# Minibinder mutants against a Nostocales SET domain-containing protein

The target was a SET domain-containing protein from Nostocales.

Target sequence: MLCIKTEVRESNITNAGKGLFSLDFIPKGSIVFIPITTFPIDNIVSVKQYREELKTKNNFPLNAGMRWGGDYVLYCSKTPHDADYINHASNPNLLSCLGFFFALDDINCGDELTLDYRYIGFGGEIEVITDNQEEIIGLSAKEALLQSAKKLISLLNEVDDIHCFDLPIQKLTEEG

Starting minibinder sequence: GKEPPTEEEQVEFYAKMLEFIYKVVANEDMTDEEKDQLYILAAINRKAFLGPGKRYTLKEIFKEQGIDPDKYF

The predicted pose of the binder on its target:
């Protein structure tokens, strides 16, 4: 579930196709995404099932799978969710932590939202989206979890209060 | 439009998140500090379900988990 107003349009990243853009000002440390709004719950599958589906290459959403816990993958079934358009950057503005996205810095209205896909991939087993001629290899589950935990604690220690628990934009954007 | 998660969905998701963290803690060589960081991570992510209009400090979350923040900062 995206907790902010967004728009899908042409990415600023060369050869990335579509990207996701903020329509709001988002303070540093704010929650941008909560991983529970992908209904039906069958969008959360086992790592084993996800790997079997990758072998068949059934649909576009199979390339957008995100590690969620040690044994599960969160992905959009047949129709892309707007969050599936979030492109990779090595210096991103979002932190992925157990499928929650946090603002790493202030995000201005009109900024493209980006993630480091190494935190959401499977250590070399997920097909890399080569958007700018770079192969992206995911961290191990342990490495992704520990590094994301350290980064989140550091991020939230830098702010006077935790914006990640303040979702006023979600109430304002209920109908879009 | 977007809907807030139900209480049942919050409980199910939190249980799966804890299952993952406990599995990593049980199967990996970790320091007590690294374990504490994962428990704080779970507590932070749980607060994301409590809904809008609530604000917490990182120190409050450490206190709720029985973890002394002064040992880690």
């Amino acid at each position: 579930m995206l907790c902010i107003k967004t728009e899908v349009r042409e990415s600023n990243i060369t050869n990335a196709g579509k990207g996701l853009f903020s329509l709001d000002f988002i303070p540093k440390g704010s929650i941008v995404f909560i991983p529970i709004t992908t209904f039906p719950i069958d969008n959360i599958v086992s790592v084993k099932q996800y790997r079997e589906e990758l072998k068949t290459k059934n649909n576009f959403p199979l390339n957008a799978g995100m590690r969620w816990g040690g044994d599960y993958v969160l992905y959009c079934s047949k129709t892309p969710h707007d969050a599936d358009y979030i492109n990779h950057a090595s210096n991103p503005n979002l932190l992925s932590c157990l499928g929650f996205f946090f603002a790493l810095d202030d995000i201005n209205c009109g900024d493209e939202l980006t993630l480091d896909y190494r935190y959401i991939g499977f250590g070399g087993e997920i097909e890399v989206i080569t958007d700018n001629q770079e192969e992206i290899i995911g961290l191990s589950a342990k490495e992704a979890l520990l590094q994301s935990a350290k980064k989140l604690i550091s991020l939230l220690n830098e702010v006077d209060d935790i914006h990640c628990f303040d979702l006023p934009i979600q109430k304002l954007t209920e109908e879009g | 439009g977007k809907e807030p998660p139900t209480e049942e969905e919050q409980v199910e998701f939190y249980a799966k998140m804890l299952e993952f963290i406990y599995k990593v803690v049980a199967n990996e060589d970790m320091t007590d500090e690294e374990k504490d960081q994962l428990y704080i991570l779970a507590a932070i992510n749980r607060k994301a379900f409590l809904g809008p209009g609530k604000r917490y400090t990182l120190k409050e979350i450490f206190k709720e988990q029985g973890i002394d923040p002064d040992k880690y900062f």

All structures and outcomes described here are predictions from a structural model, and none has been verified by measurement.

## I44D/K47V

I44D/K47V, both in the binder's second helix, scored below the starting design. The pair traded a hydrophobic side chain for an acid and a basic one for a small hydrophobe. Neither design could be placed reliably on the target, so contacts did not explain the difference.

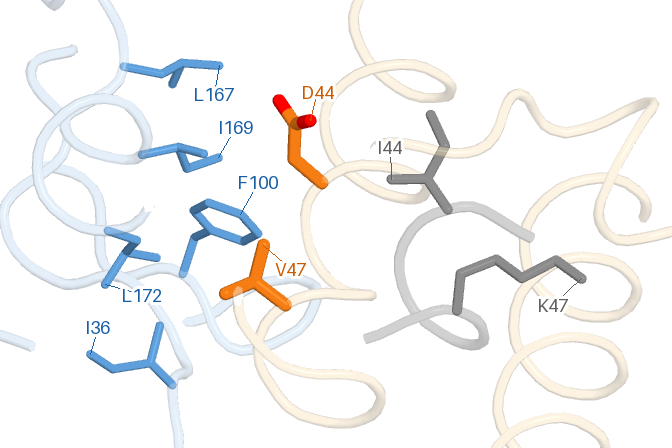
I44D/K47V near target Ile36, Phe100 and Leu167, with the old binder laid onto the new pose (old side chains gray, new ones orange, target residues blue). Dashes in these pictures mark polar contacts in a single prediction; a bond that most other predictions lack is treated as absent in the text.

## N45V

N45V came out far ahead of the starting design in the prediction and was carried forward. With valine in place of this polar helix 2 residue, the binder took up a well-defined position on the target. Binder Val45 only grazed target Leu98, so the benefit may have come from making the helix face more uniformly hydrophobic.

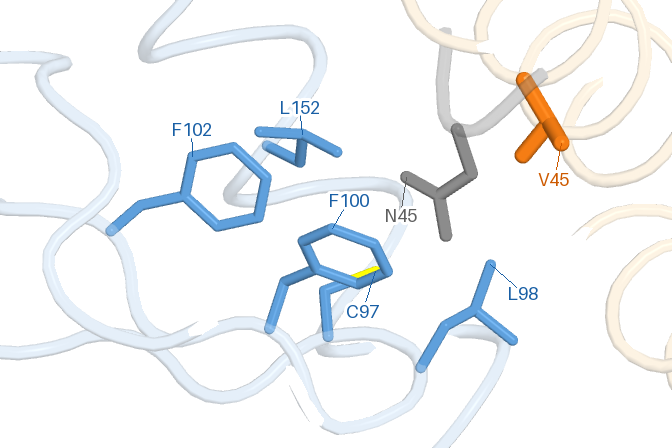
N45V with target Cys97, Leu98 and Phe100.

## I21W/P52A

I21W/P52A was predicted to be strongly deleterious relative to the N45V design. In helix 1, tryptophan met target Leu98 as isoleucine had, while loop position 52 exchanged a faint contact with target Glu174 for one with Gln170. The binder shifted, separating its Met17 from target Leu98 and its Phe20 from target Leu145. The bulky indole may have displaced these neighbors, although it was not tested alone.

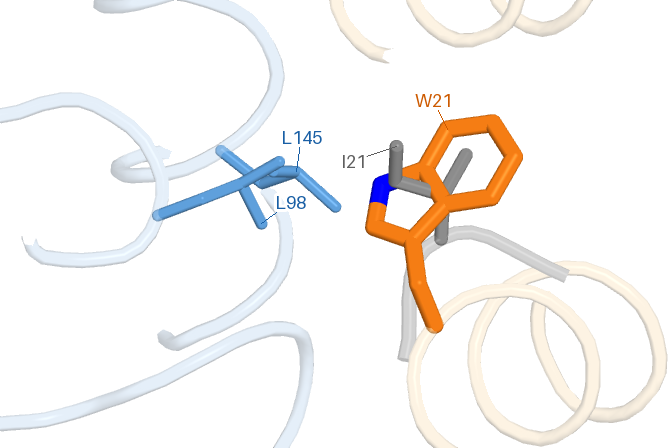
I21W with target Leu98 and Leu145.

## L38W

L38W scored far below the best design so far. Binder Leu38, in helix 2, had rested against target Leu145 and Leu146, and with tryptophan there the model found no reliable binding mode. This stretch of target helix probably had room for leucine but not for a rigid double ring.

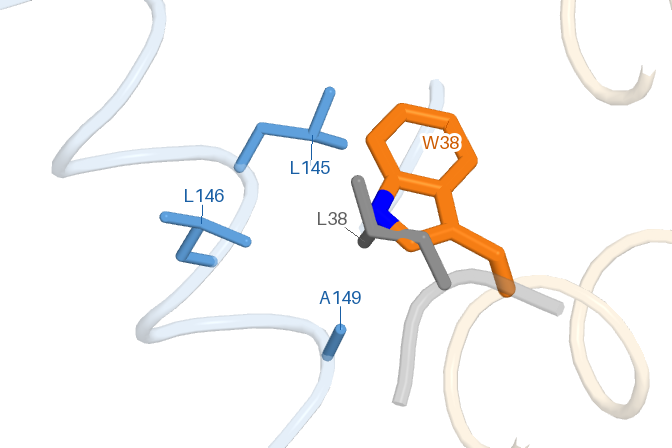
L38W with target Leu145, Leu146 and Ala149.

## M17G

The predicted effect of M17G was negative. From helix 1, methionine had reached target Trp68, Leu98 and Phe100, whereas glycine only brushed Trp68, and the binder moved. Removing the side chain likely left this hydrophobic patch poorly covered, and glycine may also have loosened the helix.

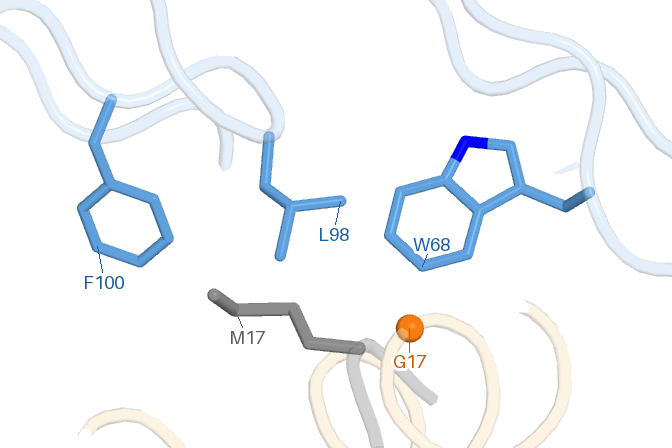
M17G with target Trp68, Leu98 and Phe100.

## M17W/R55Y

The M17W/R55Y mutant was much less likely to bind, by the model, than the best design so far. It had no dependable placement. Tryptophan replaced the flexible methionine beside target Trp68, Leu98 and Phe100, while tyrosine replaced a loop arginine that had formed a salt bridge with target Asp161 and leaned on His163. Crowding, loss of the charge pair or both could have been responsible.

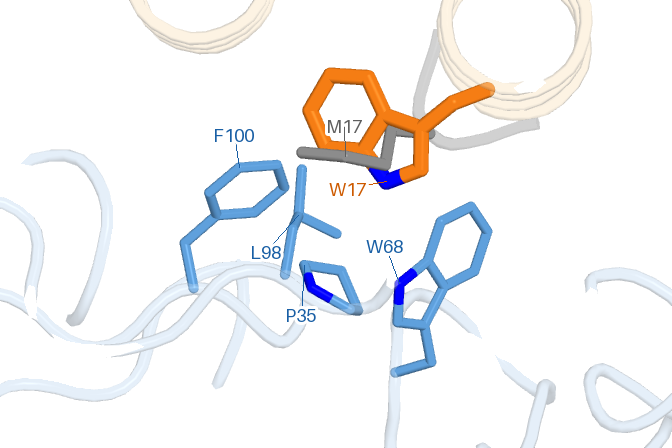
M17W with target Pro35, Trp68, Leu98 and Phe100.

## I40E/I44D

I40E/I44D came out far behind in the prediction. In helix 2, binder Ile40 had lain against target Ile153, and binder Ile44 had lightly touched target Ile153, Leu156 and Ile162. The mutant lost its defined position, plausibly because carboxylates are costly to strip of water against such a nonpolar surface.

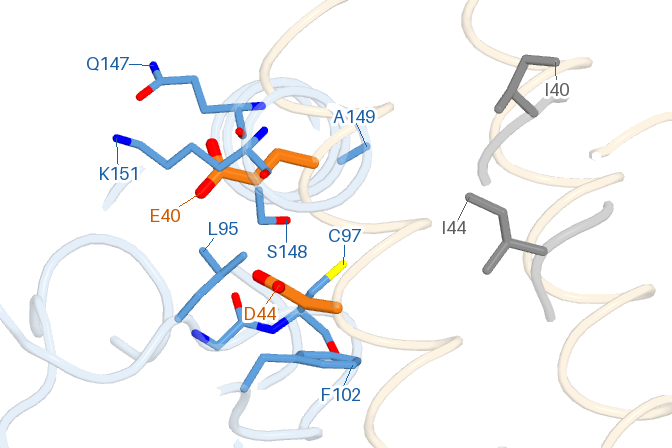
I40E/I44D laid onto the earlier design's pose, with target residues including Cys97, Phe102, Ser148 and Ala149.

## L38K/R55H

L38K/R55H had a large negative predicted effect. Lysine put a charge where binder Leu38 had met target Leu145 and Leu146. Histidine, shorter than arginine and mostly neutral, was probably a poor partner for target Asp161. No reliable complex emerged, and the effects of the two mutations could not be separated.

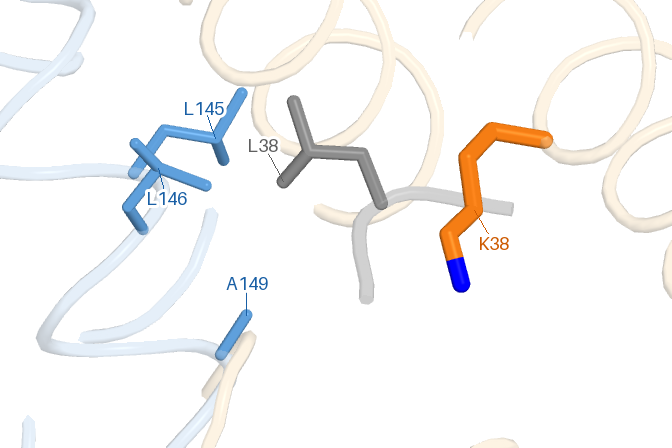
L38K laid onto the earlier design's pose, with target Leu145, Leu146 and Ala149.

## E28D/F73L

E28D/F73L scored above the N45V design, and both loop mutations were kept. Binder Glu28 had touched target Lys142, but the shorter aspartate made no lasting contact. Leucine at position 73 stayed against target Asn157, as phenylalanine had. Elsewhere, binder Phe20 gained contact with target Gly70, and binder Asp29 lost a backbone hydrogen bond to target Lys142. These mixed changes did not clearly explain the gain.

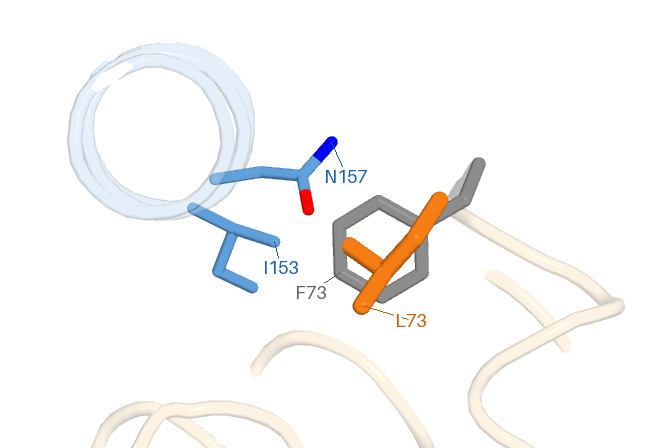
F73L with target Ile153 and Asn157.

## F13M/F49R

F13M/F49R was predicted to be beneficial and joined N45V and E28D/F73L in the best design so far. In helix 1, binder Phe13 had contacted target Pro35, Ile36, Ile41, Ile44 and Trp68. Methionine kept Pro35 and Ile36 and reached target Phe100, previously the partner of binder Phe49 in helix 2. The new Arg49 had no persistent partner on the target.

The binder shifted, bringing its Met17 against target Phe165 and its Tyr14 into a hydrogen bond with the Phe165 backbone. Removing the rings may have let it settle against this target loop, but neither mutation could be credited alone.

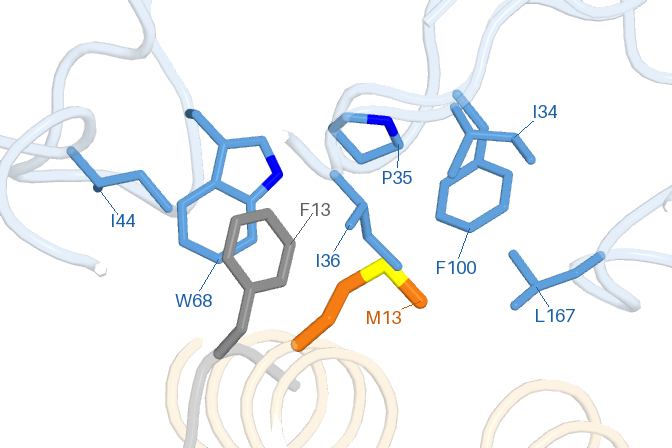
F13M with target residues including Pro35, Ile36, Trp68 and Phe100.

## E9W/L58K

E9W/L58K fell far behind the newly updated design in the prediction. Binder Glu9, in helix 1, had only skimmed target Ile36, and tryptophan reached target Ile44 instead. In helix 3, binder Leu58 had sat against target Leu156, Asn157 and Ile162. Lysine kept Leu156 and hydrogen-bonded to Asn157 but lost Ile162. The binder also moved, parting its Pro5 from target Ile36 and its Met13 from target Pro35. The new contacts apparently did not make up for the lost nonpolar ones.

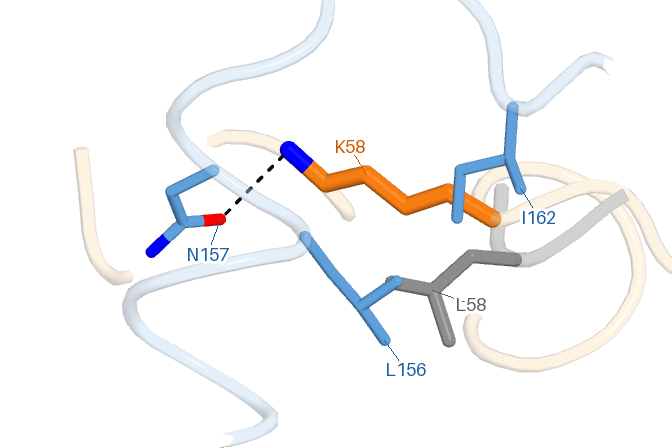
L58K with target Leu156, Asn157 and Ile162, the old binder laid onto the new pose.

## K2A/I21L

By the model, K2A/I21L made binding much less likely. Position 2, in the binder's opening loop, stayed in marginal contact with target Thr38. Binder Leu21 retained target Leu98 and added Leu145, but target Phe165 lost both its hydrogen bond with binder Tyr14 and its contact with binder Met17. The different branching of leucine may have disturbed the fit of helix 1, though a contribution from K2A could not be excluded.

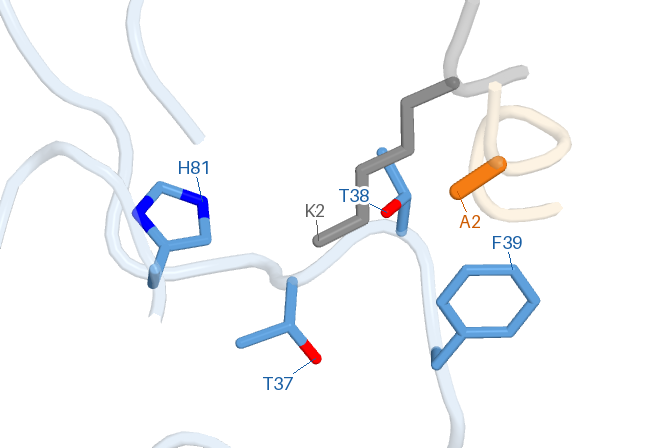
K2A with target Thr37, Thr38, Phe39 and His81.

## E34W/P52E

E34W/P52E scored far below the best design so far. In helix 2, binder Glu34 had lain against target Leu146, whereas tryptophan spread over target Gly69, Ala141, Lys142 and Leu145. Loop position 52 had no stable contact before or after. The binder shifted, and its Pro5, Gln10 and Met13 lost target Ile36, Leu167 and Pro35, respectively. Accommodating the indole may have cost the fit at the other end of the interface.

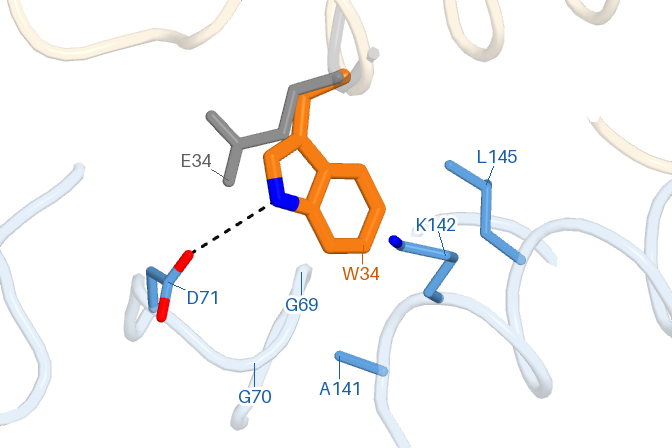
E34W with target Gly69, Ala141, Lys142 and Leu145, the old binder laid onto the new pose.

## K2L/V24I

K2L/V24I was predicted to be deleterious. Binder Leu2 reached target Met1, where lysine had only brushed target Thr38. In helix 1, binder Ile24 met target Lys142 and Leu145 just as valine had, so its extra carbon found no new partner. Binder Met17 switched from target Phe165 to Trp68, a change also seen with K2A/I21L and a possible reason for the decline.

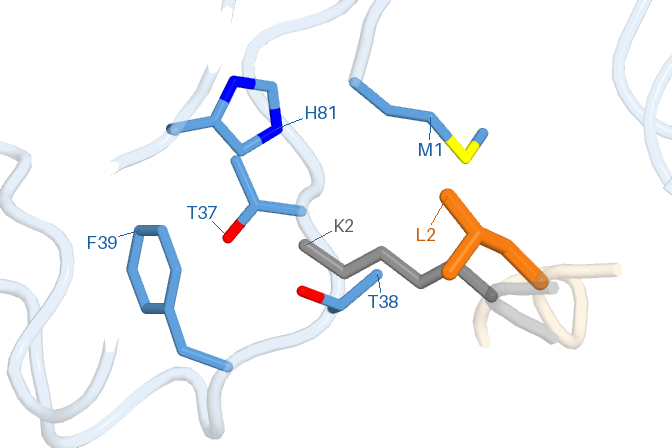
K2L with target Met1, Thr37 and Thr38.

## L41D/L73F

The predicted effect of L41D/L73F was strongly negative. Binder Leu41, in helix 2, had nestled among target Cys97, Leu98, Ala149 and Phe165, and the mutant could no longer be placed with confidence. A charge in this hydrophobic pocket was the likelier cause, since phenylalanine at position 73 had sat beside target Asn157 in an earlier, well-defined complex.

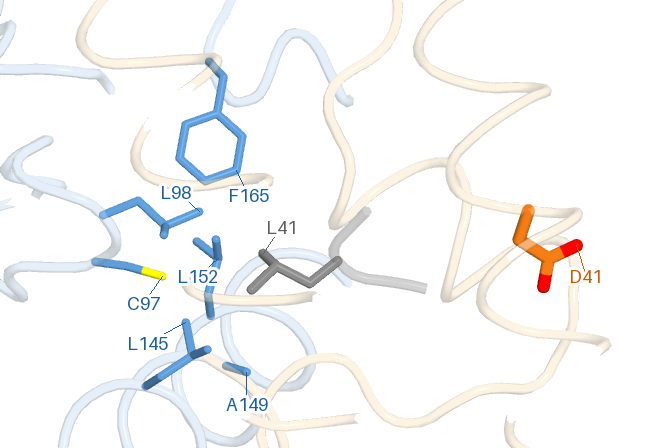
L41D laid onto the earlier design's pose, with target Cys97, Leu98, Ala149 and Phe165.

## M30I/I44V

M30I/I44V came out behind in the prediction. Both binder positions kept their partners: target Leu146 for loop residue 30 and target Phe165 for residue 44 in helix 2. The binder nevertheless shifted, and its Tyr14 lost the hydrogen bond to the target backbone. Even conservative changes in side-chain reach seemed able to alter how the binder sat.

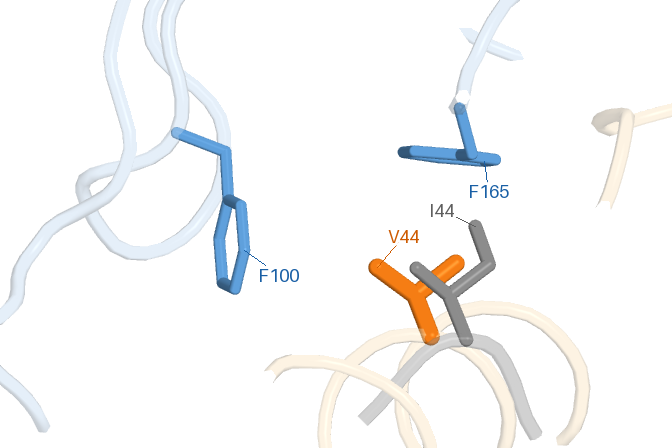
I44V with target Phe100 and Phe165, the old binder laid onto the new pose.

## I40S

I40S scored far below the best design so far. Isoleucine in helix 2 had pressed against target Ile153, which serine scarcely reached. The binder moved, its Leu41 lost target Phe165, and the salt bridge to target Lys142 passed from binder Asp29 to Glu34. In line with I40E/I44D, this suggested that position 40 needed a sizeable nonpolar side chain.

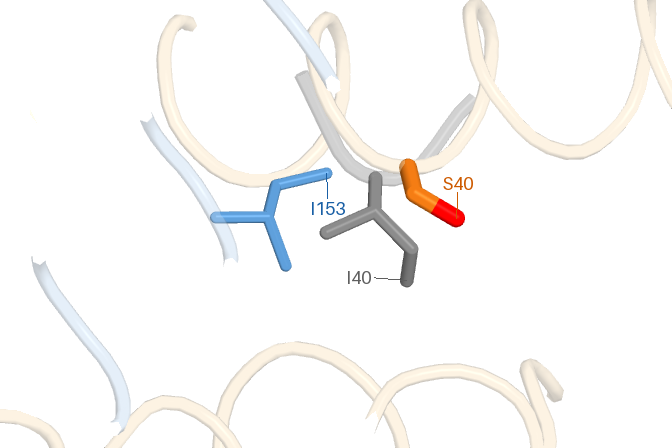
I40S with target Ile153.

## A48R

A48R was predicted to be strongly deleterious. Alanine in helix 2 had sat against target Phe165. Arginine kept that contact and added a hydrogen bond to the Phe165 backbone and a salt bridge with target Asp166, so the contacts did not explain the outcome. Confining a long, charged side chain there may have cost more than those bonds returned.

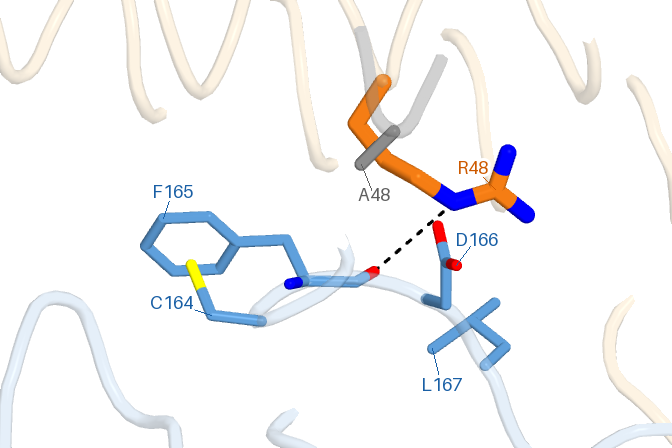
A48R with target Cys164, Phe165, Asp166 and Leu167.

## Final design: F13M/E28D/N45V/F49R/F73L

The best design overall carried F13M/E28D/N45V/F49R/F73L. It came out far ahead of the starting design in the prediction and had a confidently modelled interface.

Final sequence: GKEPPTEEEQVEMYAKMLEFIYKVVANDDMTDEEKDQLYILAAIVRKARLGPGKRYTLKEIFKEQGIDPDKYL

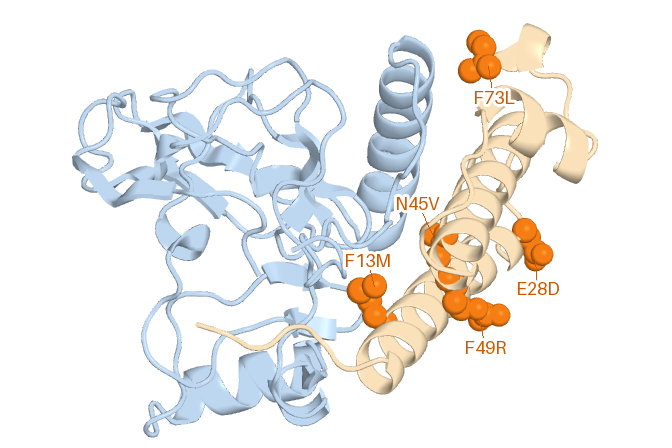
The whole final complex, with the target pale blue, the binder pale orange and the side chains that differ from the start as orange spheres.

## What the predictions favored for this target

The predictions favored a continuous hydrophobic face built largely from medium-sized side chains. On binder helix 2, this meant Leu38 against target Leu145 and Leu146, Ile40 against target Ile153, and Leu41 among target Cys97, Leu98, Ala149 and Phe165. Binder Ile44, Val45 and the small Ala48 also gathered around target Phe165. Valine in place of asparagine at position 45 was the only gain traceable to a single mutation.

On helix 1, the favored design had flexible Met13 and Met17 over target Phe100, with binder Phe20, Ile21 and Val24 covering the patch around target Leu98 and Leu145. Binder Leu58 extended the nonpolar contact to target Leu156 and Ile162. Polar links ran from binder Tyr14 to the target Phe165 backbone, from binder Asp29 to target Lys142, and from binder Arg55 to target Asp161 and His163, though none was tested in isolation.

Single mutations argued against glycine at binder position 17, tryptophan at 38, serine at 40 and arginine at 48. Paired mutations argued, less directly, against charges at 38, 40, 41, 44 and 58, tryptophan at 9, 17, 21 and 34, and replacing Ile21 or Arg55. Added contacts alone were a poor guide: the model generally preferred side chains that matched the target's nonpolar surface without displacing the rest of the binder.